The target is a helix-turn-helix domain-containing protein from Eubacteriales.

Target sequence: MKVKLDLKSLKLEVVRSGYSINEIAERTGLARQTISKVLNNEIAVRPSTAGKIAKALGVDVKSIILE

Starting antibody Fv, with heavy (HC) and light (LC) chains each numbered sequentially: VH: QVQLVQSGAEVKKPGASVKVSCKASGYTFTDNDIHWVRQAPGQGLEWMGEIFPNRGTTNYNEKFNTRVTMTRDTSTSTVYMELSSLRSEDTAVYYCVLVELTDDGYLYAYWGQGTTVTVSS VL: DIQLTQSPSFLSASVGDRVTITCSASTSINDVEWYQQKPGKAPKLLIYTTSKLQSGVPSRFSGSGSGTEFTLTISSLQPEDFATYYCHQSDYKPWTFGQGTKLEIK

Here is the predicted structure of the unmutated complex.
């Protein structure tokens, strides 16, 4: 079951991390285009995808899930 | 094999409302947004908004925000788009669209067959 | 809202010609999609992520571009390519489409 990410929180954590989109893609193993869409377009992702992004940013996944 | 099957053509008078259905199959209904796009005769494509069936949450194009309502029924894997206060300018073909983006960057777009809505006095 | 402007709006060409359709965005975007639409049919996705060919689409179709300028190219026009072509951006909401390019075969 897919979930949506809280774009406001997610963008803030990206800024805090200092990582580029390319660096996040490398750390998560996700395509750069997928990261770009996630950051700008409020798409639904698998829980595992959300977890990979949270781990790459050094945050609890709960802080970036839209709920 | 993903399929989006829409309800049949509608003829409406100005001031009425129309509700178009889109039944989804071939994937997990709650996993992806369903978008609505319309096309007036001889015109281009216009994004109306989207619904996330899991939560029923919506995001509408500001142009339609006061007149459009999108809903879903998870038990029948069906989304609905209702447009109220119809005008002649709302005459169009209405499409539901599923867009899927994979973790490895493949993008798939699945379109319903379209529903013609005609608004005439 | 991000406006996409296609050029030309209408194009007439012969079978075997190389045709190019351009899409200009009002501000920088990451990528475009290209759709083909034939009369009475829903649009069909040809190109996504600017240059990636969708499965089942002939290799004579290609896409390129970045920033504000994007192109769709058909390297050797075939009779079945008579259609209207749309560029589309799905980077930012609201999603927007170009006004379309009608390709007529001579």
């Amino acid at each position: 079951m897919k979930v949506k990410l809280d774009l406001k929180s997610l963008k803030l954590e990206v800024v805090r991390s200092g990582y580029s989109i390319n660096e996040i893609a490398e750390r998560t193993g996700l395509a750069r285009q997928t990261i770009s869409k996630v950051l700008n377009n409020e798409i639904a992702v698998r829980p595992s995808t959300a977890g990979k992004i949270a781990k790459a940013l050094g945050v609890d996944v709960k802080s970036i899930i839209l709920e | 094999q993903v399929q989006l099957v829409q309800s049949g053509a509608e003829v409406k008078k100005p001031g009425a409302s129309v509700k178009v259905s889109c039944k989804a199959s071939g994937y997990t209904f709650t996993d992806n947004d369903i978008h609505w796009v319309r096309q007036a005769p001889g015109q281009g494509l216009e994004w109306m908004g989207e619904i996330f069936p899991n939560r029923g949450t919506t995001n509408y194009n500001e142009k339609f925000n006061t007149r459009v309502t999108m809903t879903r029924d998870t038990s029948t894997s069906t989304v609905y788009m209702e447009l109220s206060s119809l005008r002649s300018e709302d005459t169009a073909v209405y499409y539901c669209v599923l867009v899927e983006l994979t973790d490895d960057g493949y993008l798939y777009a699945y379109w319903g067959q379209g529903t013609t809505v005609t608004v005439s006095s | 809202d991000i406006q996409l402007t296609q050029s030309p709006s209408f194009l007439s060409a012969s079978v075997g010609d190389r045709v190019t359709i351009t899409c200009s965005a009002s501000t920088s975007i990451n990528d475009v999609e290209w759709y083909q639409q034939k009369p009475g049919k829903a649009p069909k996705l040809l190109i996504y992520t600017t240059s990636k060919l969708q499965s089942g689409v002939p290799s004579r179709f290609s896409g390129s571009g970045s920033g504000t300028e994007f192109t769709l190219t058909i390297s050797s026009l075939q009779p079945e390519d008579f259609a209207t072509y749309y560029c589309h951006q799905s980077d930012y909401k609201p999603w927007t489409f170009g006004q379309g390019t009608k390709l007529e075969i001579k």

Every structure and binding outcome here is a computed prediction, not a measurement.

Does HC D31K improve binding, or is it a liability? It's a major predicted liability. In CDR-H1, Asp31 rests against target Lys2 and hydrogen bonds to its backbone. With lysine there, no reliable pose emerges, plausibly because two positive charges now face each other.

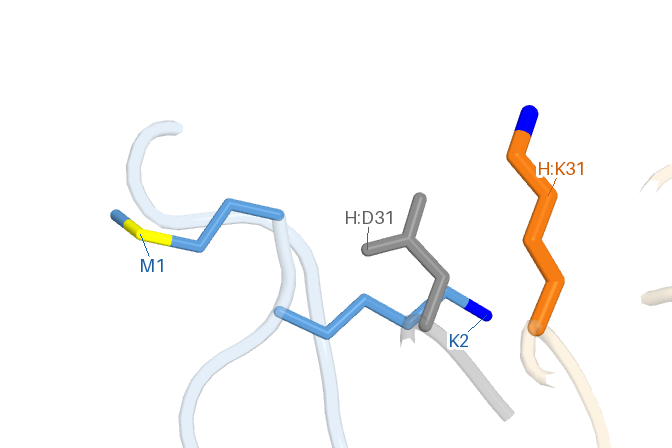
HC D31K near target Met1 and Lys2, with old side chains in gray, new ones in orange and target residues in blue. The close-ups each come from a single predicted structure, whose polar contacts are dashed; the text follows the consensus of the predictions, so the two can differ.

Is binding better after HC N32D + HC D33Y + LC W95Y, or not? Far better, by prediction, and this candidate becomes the template. HC Asn32 only grazed target Lys2, whereas aspartate forms a salt bridge with it. HC position 33 trades a salt bridge to target Lys4 for a tyrosine that lies against Glu42 and Ile43 and hydrogen bonds to the Glu42 backbone. LC position 95 leaves target Asn41 for a hydrogen bond to Lys37. The pose shifts too, pairing HC Arg55 with target Glu42, so no single mutation can take the credit.

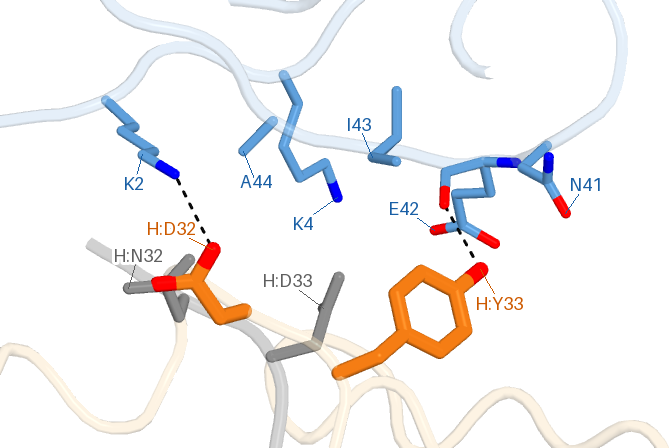
HC D33Y + N32D among target Lys2, Lys4, Glu42 and Ile43.

How does HC N54Y look for binding? Promising: predicted binding improves, and the template takes on the mutation. Both side chains touch target Lys4 from CDR-H2, but a ring probably offers more surface to lysine's long hydrocarbon stem. HC Asp31 also gains a salt bridge to Lys4.

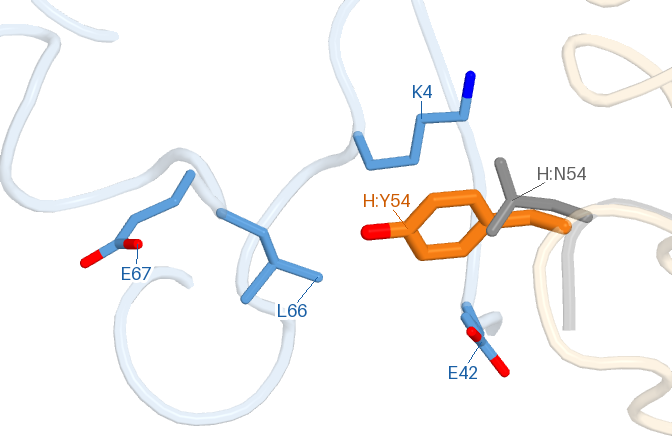
HC N54Y with target Lys4, Glu42, Leu66 and Glu67.

Claim: HC E100D + HC Y108W makes a better binder than the template. Agree or disagree? Agree, it is predicted to bind better, and both mutations carry forward. In CDR-H3, Glu100 had no lasting contact, while the shorter aspartate bridges target Lys2 and Arg46. HC Thr30 adds a hydrogen bond to target Lys4. Neither residue at HC position 108 steadily touches the target, so Asp100 is the likelier contributor, though it is not tested alone.

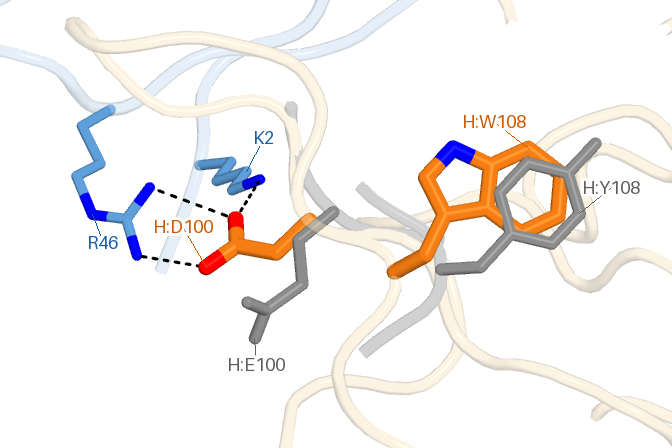
HC E100D + Y108W with target Lys2 and Arg46.

Will the target be bound less tightly after HC Y106K? Yes, much less tightly in the model. Tyr106 lies against target Lys37 and makes a backbone hydrogen bond to Gln33. Lysine keeps neither contact, the pose moves, and HC Thr30 and Asp31 lose their bonds to target Lys4. A positive charge probably suits the neighborhood of Lys37 poorly.

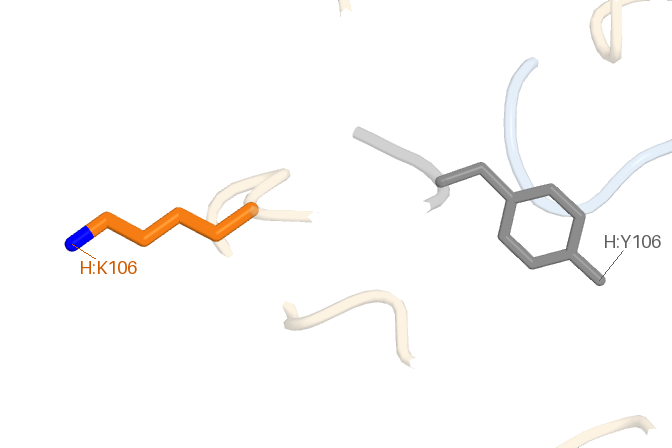
HC Y106K, with the old binder laid onto the new pose and no target residue close enough to draw.

Does HC D103S + HC Y106W + LC E33Y help binding, or hurt it? It hurts predicted binding badly. HC Ser103 keeps a backbone bond to target Ala31 but gives up aspartate's salt bridge to Lys52, hydrogen bond to Thr49 and contact with Leu30. HC Trp106 still covers target Lys37 but drops the bond to Gln33, and LC Tyr33 finds no steady partner. The lost polar contacts may explain the decline.

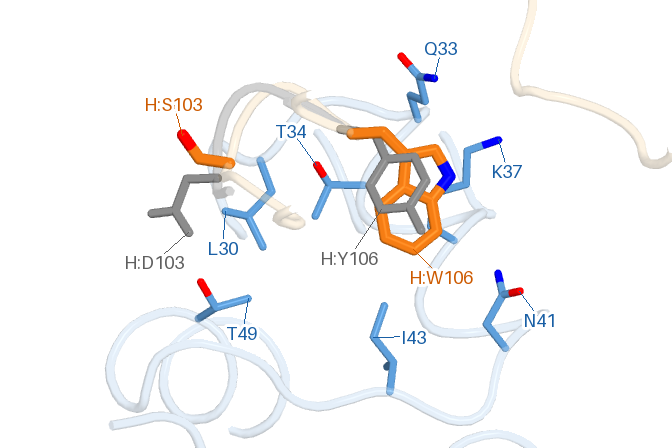
HC D103S + Y106W near target Leu30, Gln33, Lys37 and Thr49.

Is binding better after HC Y33S + HC D100E? No, the prediction is far worse. Serine loses all of tyrosine's contacts with target Glu42 and Ile43, presumably being too small to reach. Glutamate retains both salt bridges to target Lys2 and Arg46, which casts more suspicion on the missing ring.

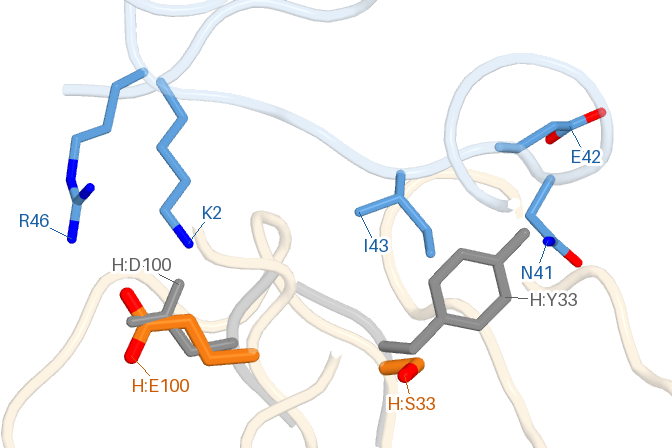
HC D100E + Y33S with target Lys2, Glu42, Ile43 and Arg46.

How does LC S90Y look for binding? Poor; modelled binding deteriorates. This CDR-L3 position keeps its backbone bond to target Lys37, and the ring adds contact with Gln33. However, HC Tyr106 and Leu101 lose backbone bonds to target Gln33 and Arg46, respectively, suggesting that the bulk disturbs CDR-H3.

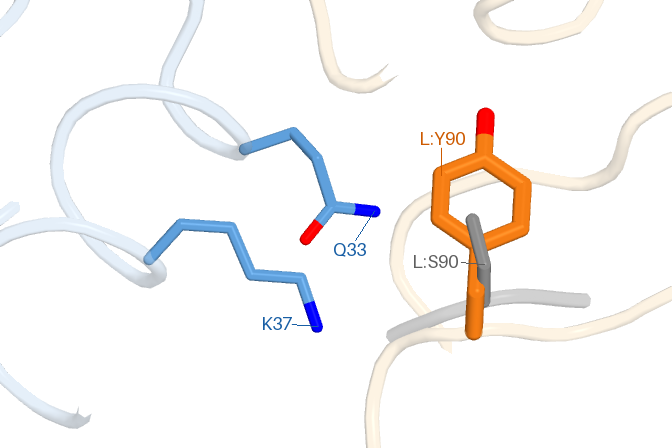
LC S90Y beside target Gln33 and Lys37.

Claim: HC D31Y + LC D91N binds better than the template. Agree or disagree? Disagree; it is expected to bind worse. HC Tyr31 spreads over target Met1, Lys2 and Lys4 but forfeits the Lys4 salt bridge and the Lys2 backbone bond. LC Asn91 merely brushes target Gln33, where aspartate made a hydrogen bond. Extra packing apparently cannot replace these polar contacts.

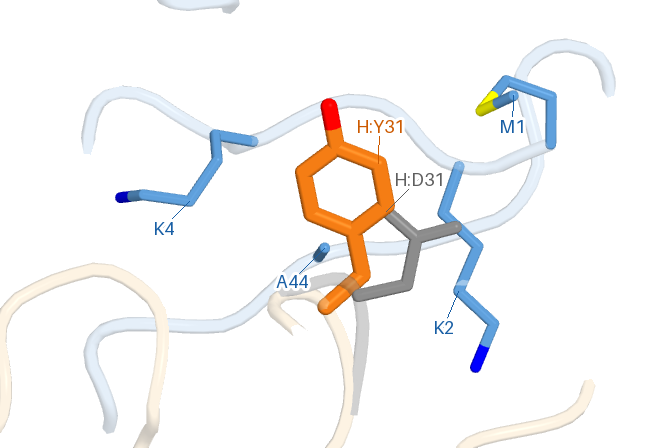
HC D31Y near target Met1, Lys2 and Lys4.

Will LC S90R + LC Y95N loosen the hold on the target? Yes, greatly, according to the prediction. Both original residues hydrogen bond to target Lys37. Arginine turns to Gln33 instead, and asparagine makes no stable contact. Lys37 gains a salt bridge with HC Glu50 but also sits near LC Lys93, a potentially repulsive pairing.

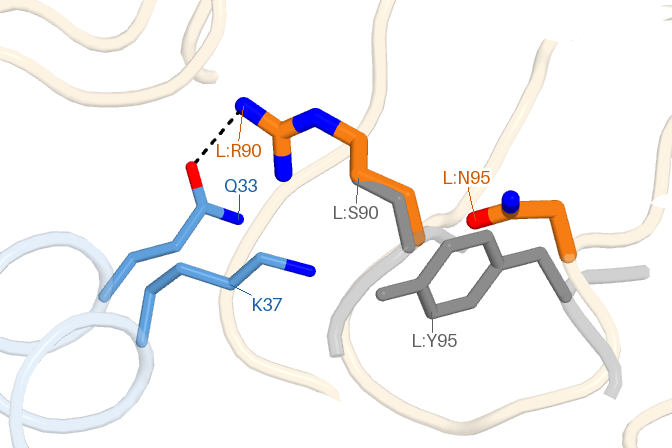
LC S90R + Y95N with target Gln33 and Lys37.

Is HC D100H + HC L101I + LC S90A an improvement or a liability? A large liability, as modelled. HC His100 loses both salt bridges, to target Lys2 and Arg46. HC Ile101 preserves leucine's packing on target Thr34, Lys37 and Ile43, but not its backbone bonds to Lys2 and Arg46. LC Ala90 keeps its bond to target Lys37, so the damage probably lies in CDR-H3.

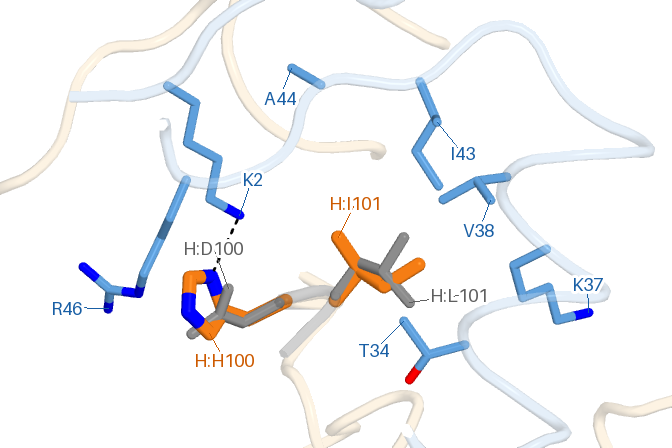
HC L101I + D100H among target Lys2, Thr34, Lys37, Ile43 and Arg46.

Is binding better after HC Y33S + LC D91N, or not? Not; computed binding is far worse. Serine again abandons target Glu42 and Ile43, and HC Thr57 loses its bond to Glu42. LC Asn91 only skims target Gln33 and Lys37. Both Y33S candidates fall sharply, which points to the tyrosine's importance without isolating it.

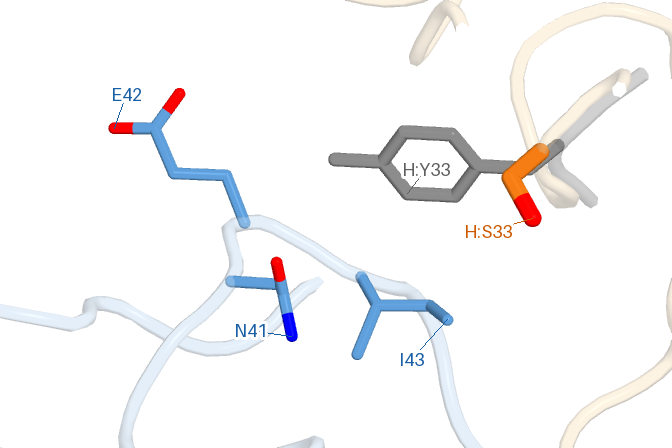
HC Y33S near target Asn41, Glu42 and Ile43.

How does HC L101H + HC D103G + HC Y106V look for binding? Very poor, with a steep predicted decline. Histidine loses target Thr34 and the backbone bonds to Lys2 and Arg46. Glycine keeps only the backbone link to target Ala31, while valine touches Gln33 and Lys37 without a hydrogen bond. CDR-H3 is weakened at three points, so the blame cannot be apportioned.

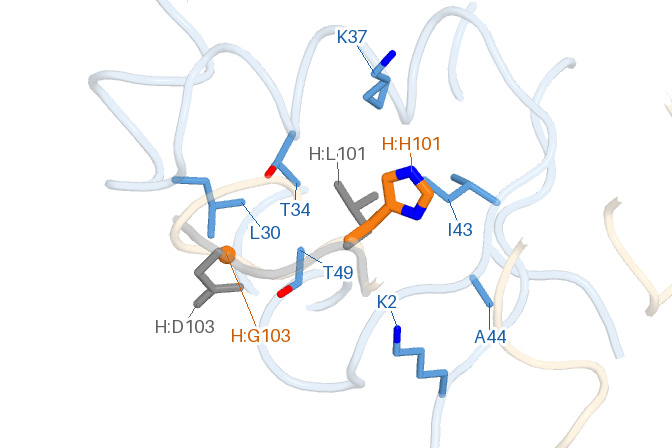
HC L101H + D103G near target Leu30, Thr34, Lys37, Ile43 and Thr49.

Claim: HC L101R is a better binder than the template. Agree or disagree? Disagree; it is predicted to be far worse, with no dependable pose. Leucine nestles against target Thr34, Ile43 and Lys37. Arginine probably fits that space badly, and it brings positive charge close to Lys37.

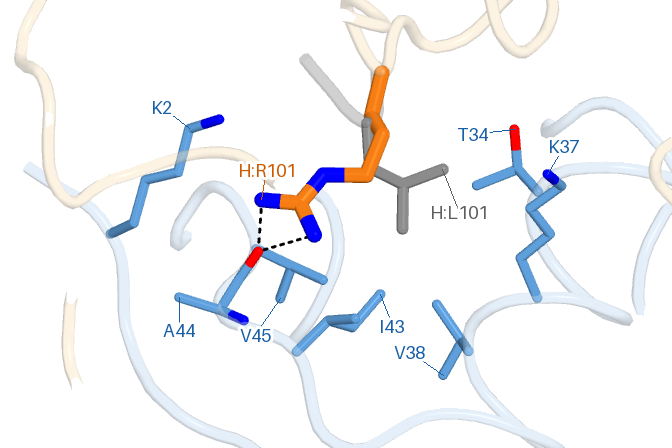
HC L101R among target Lys2, Thr34, Lys37 and Ile43.

Will the target be bound less tightly after HC Y106Q + LC K93Y + LC Y95N? Yes, far less tightly by prediction, and the complex cannot be placed with confidence. In the template, both tyrosines engage target Lys37, and LC Lys93 hydrogen bonds to target Asn41. Replacing all three may leave this patch without enough support.

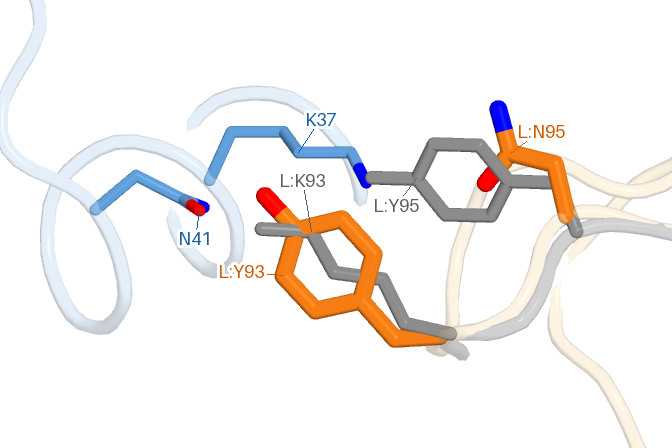
LC K93Y + Y95N laid onto the template's pose, with target Lys37 and Asn41.

Does HC D31W + HC F52L improve binding, or is it a liability? It's a serious predicted liability. Tryptophan touches target Lys4, Glu42, Ile43 and Ala44 but sacrifices aspartate's bonds to Lys2 and Lys4. Leucine keeps phenylalanine's contact with target Glu42 and loses Ile43. HC Thr30 and Tyr54 also let go of target Lys4. Again, bulk seems a poor substitute for the acid at HC position 31.

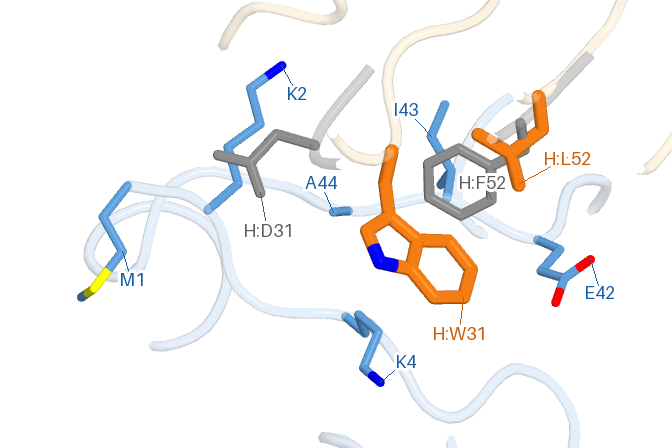
HC D31W + F52L near target Lys2, Lys4, Glu42, Ile43 and Ala44.

Is binding better after HC Y54F, or not? Not better; it is about unchanged in the model, so the template stays. Phenylalanine still rests on target Lys4 and adds Leu66, while HC Thr30 loses its backbone bond to Lys4. Together with N54Y, this suggests that the ring matters more than the hydroxyl.

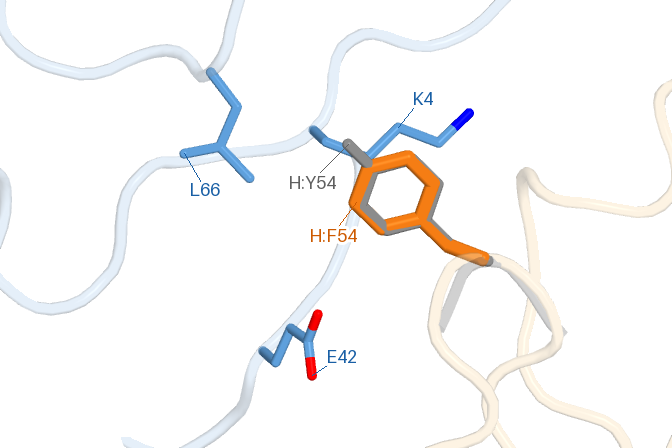
HC Y54F with target Lys4, Glu42 and Leu66.

How does HC R55D + LC Y95F look for binding? Poor; predicted binding drops sharply. HC position 55 exchanges its salt bridge to target Glu42 for one to Lys4, but now sits near the like-charged Glu67. HC Thr30 and Asp31 lose their own bonds to target Lys4. LC Phe95 lacks the hydroxyl that could bond to target Lys37. Either mutation, or both, could be responsible.

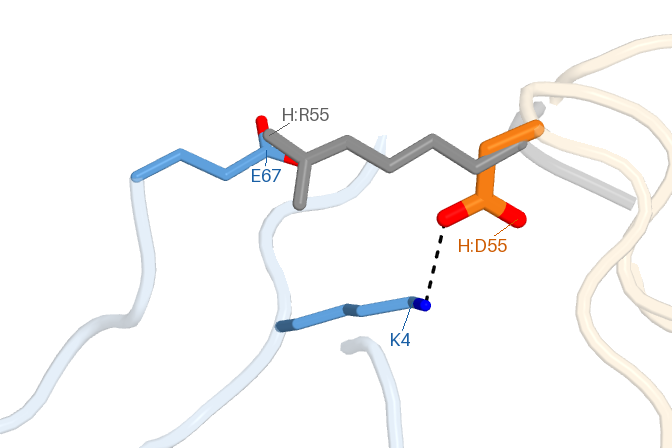
HC R55D with target Lys4 and Glu67, the old binder laid onto the new pose.

The best design overall carries HC N32D + D33Y + N54Y + E100D + Y108W and LC W95Y. Its interface is confidently modelled, and it is predicted to bind far better than the starting antibody.

Final sequences: VH: QVQLVQSGAEVKKPGASVKVSCKASGYTFTDDYIHWVRQAPGQGLEWMGEIFPYRGTTNYNEKFNTRVTMTRDTSTSTVYMELSSLRSEDTAVYYCVLVDLTDDGYLWAYWGQGTTVTVSS VL: DIQLTQSPSFLSASVGDRVTITCSASTSINDVEWYQQKPGKAPKLLIYTTSKLQSGVPSRFSGSGSGTEFTLTISSLQPEDFATYYCHQSDYKPYTFGQGTKLEIK

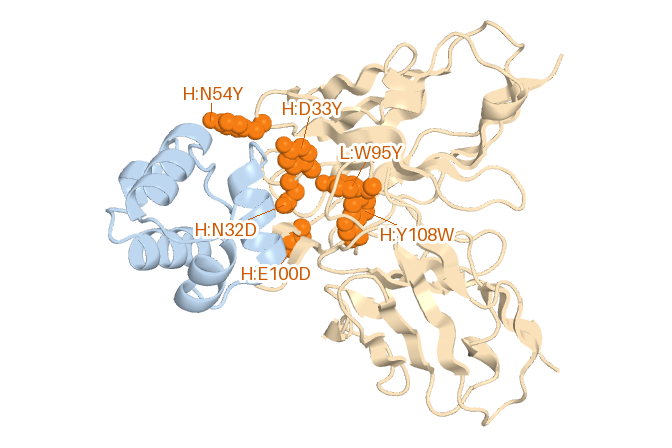
The whole final complex, with the target in pale blue, the binder in pale orange and side chains that differ from the start as orange spheres.

The predictions favor acids facing this target's positive residues: HC Asp31, Asp32 and Asp100 for Lys2, Lys4 and Arg46, and HC Asp103 for Lys52. They favor aromatic rings at HC positions 33 and 52 over target Glu42 and Ile43, with HC Arg55 pairing with Glu42. Either tyrosine or phenylalanine suits HC position 54, against target Lys4. Around target Lys37, they prefer HC Leu101 and Tyr106, a small serine at LC position 90 and a hydrogen-bonding tyrosine at LC position 95. Several of these preferences rest on combined mutations and remain inferences.

The clearest things to avoid are positive charges at HC positions 31, 101 and 106, and a bulky ring at LC position 90. More broadly, the predictions discourage trading an established salt bridge or hydrogen bond for extra packing alone.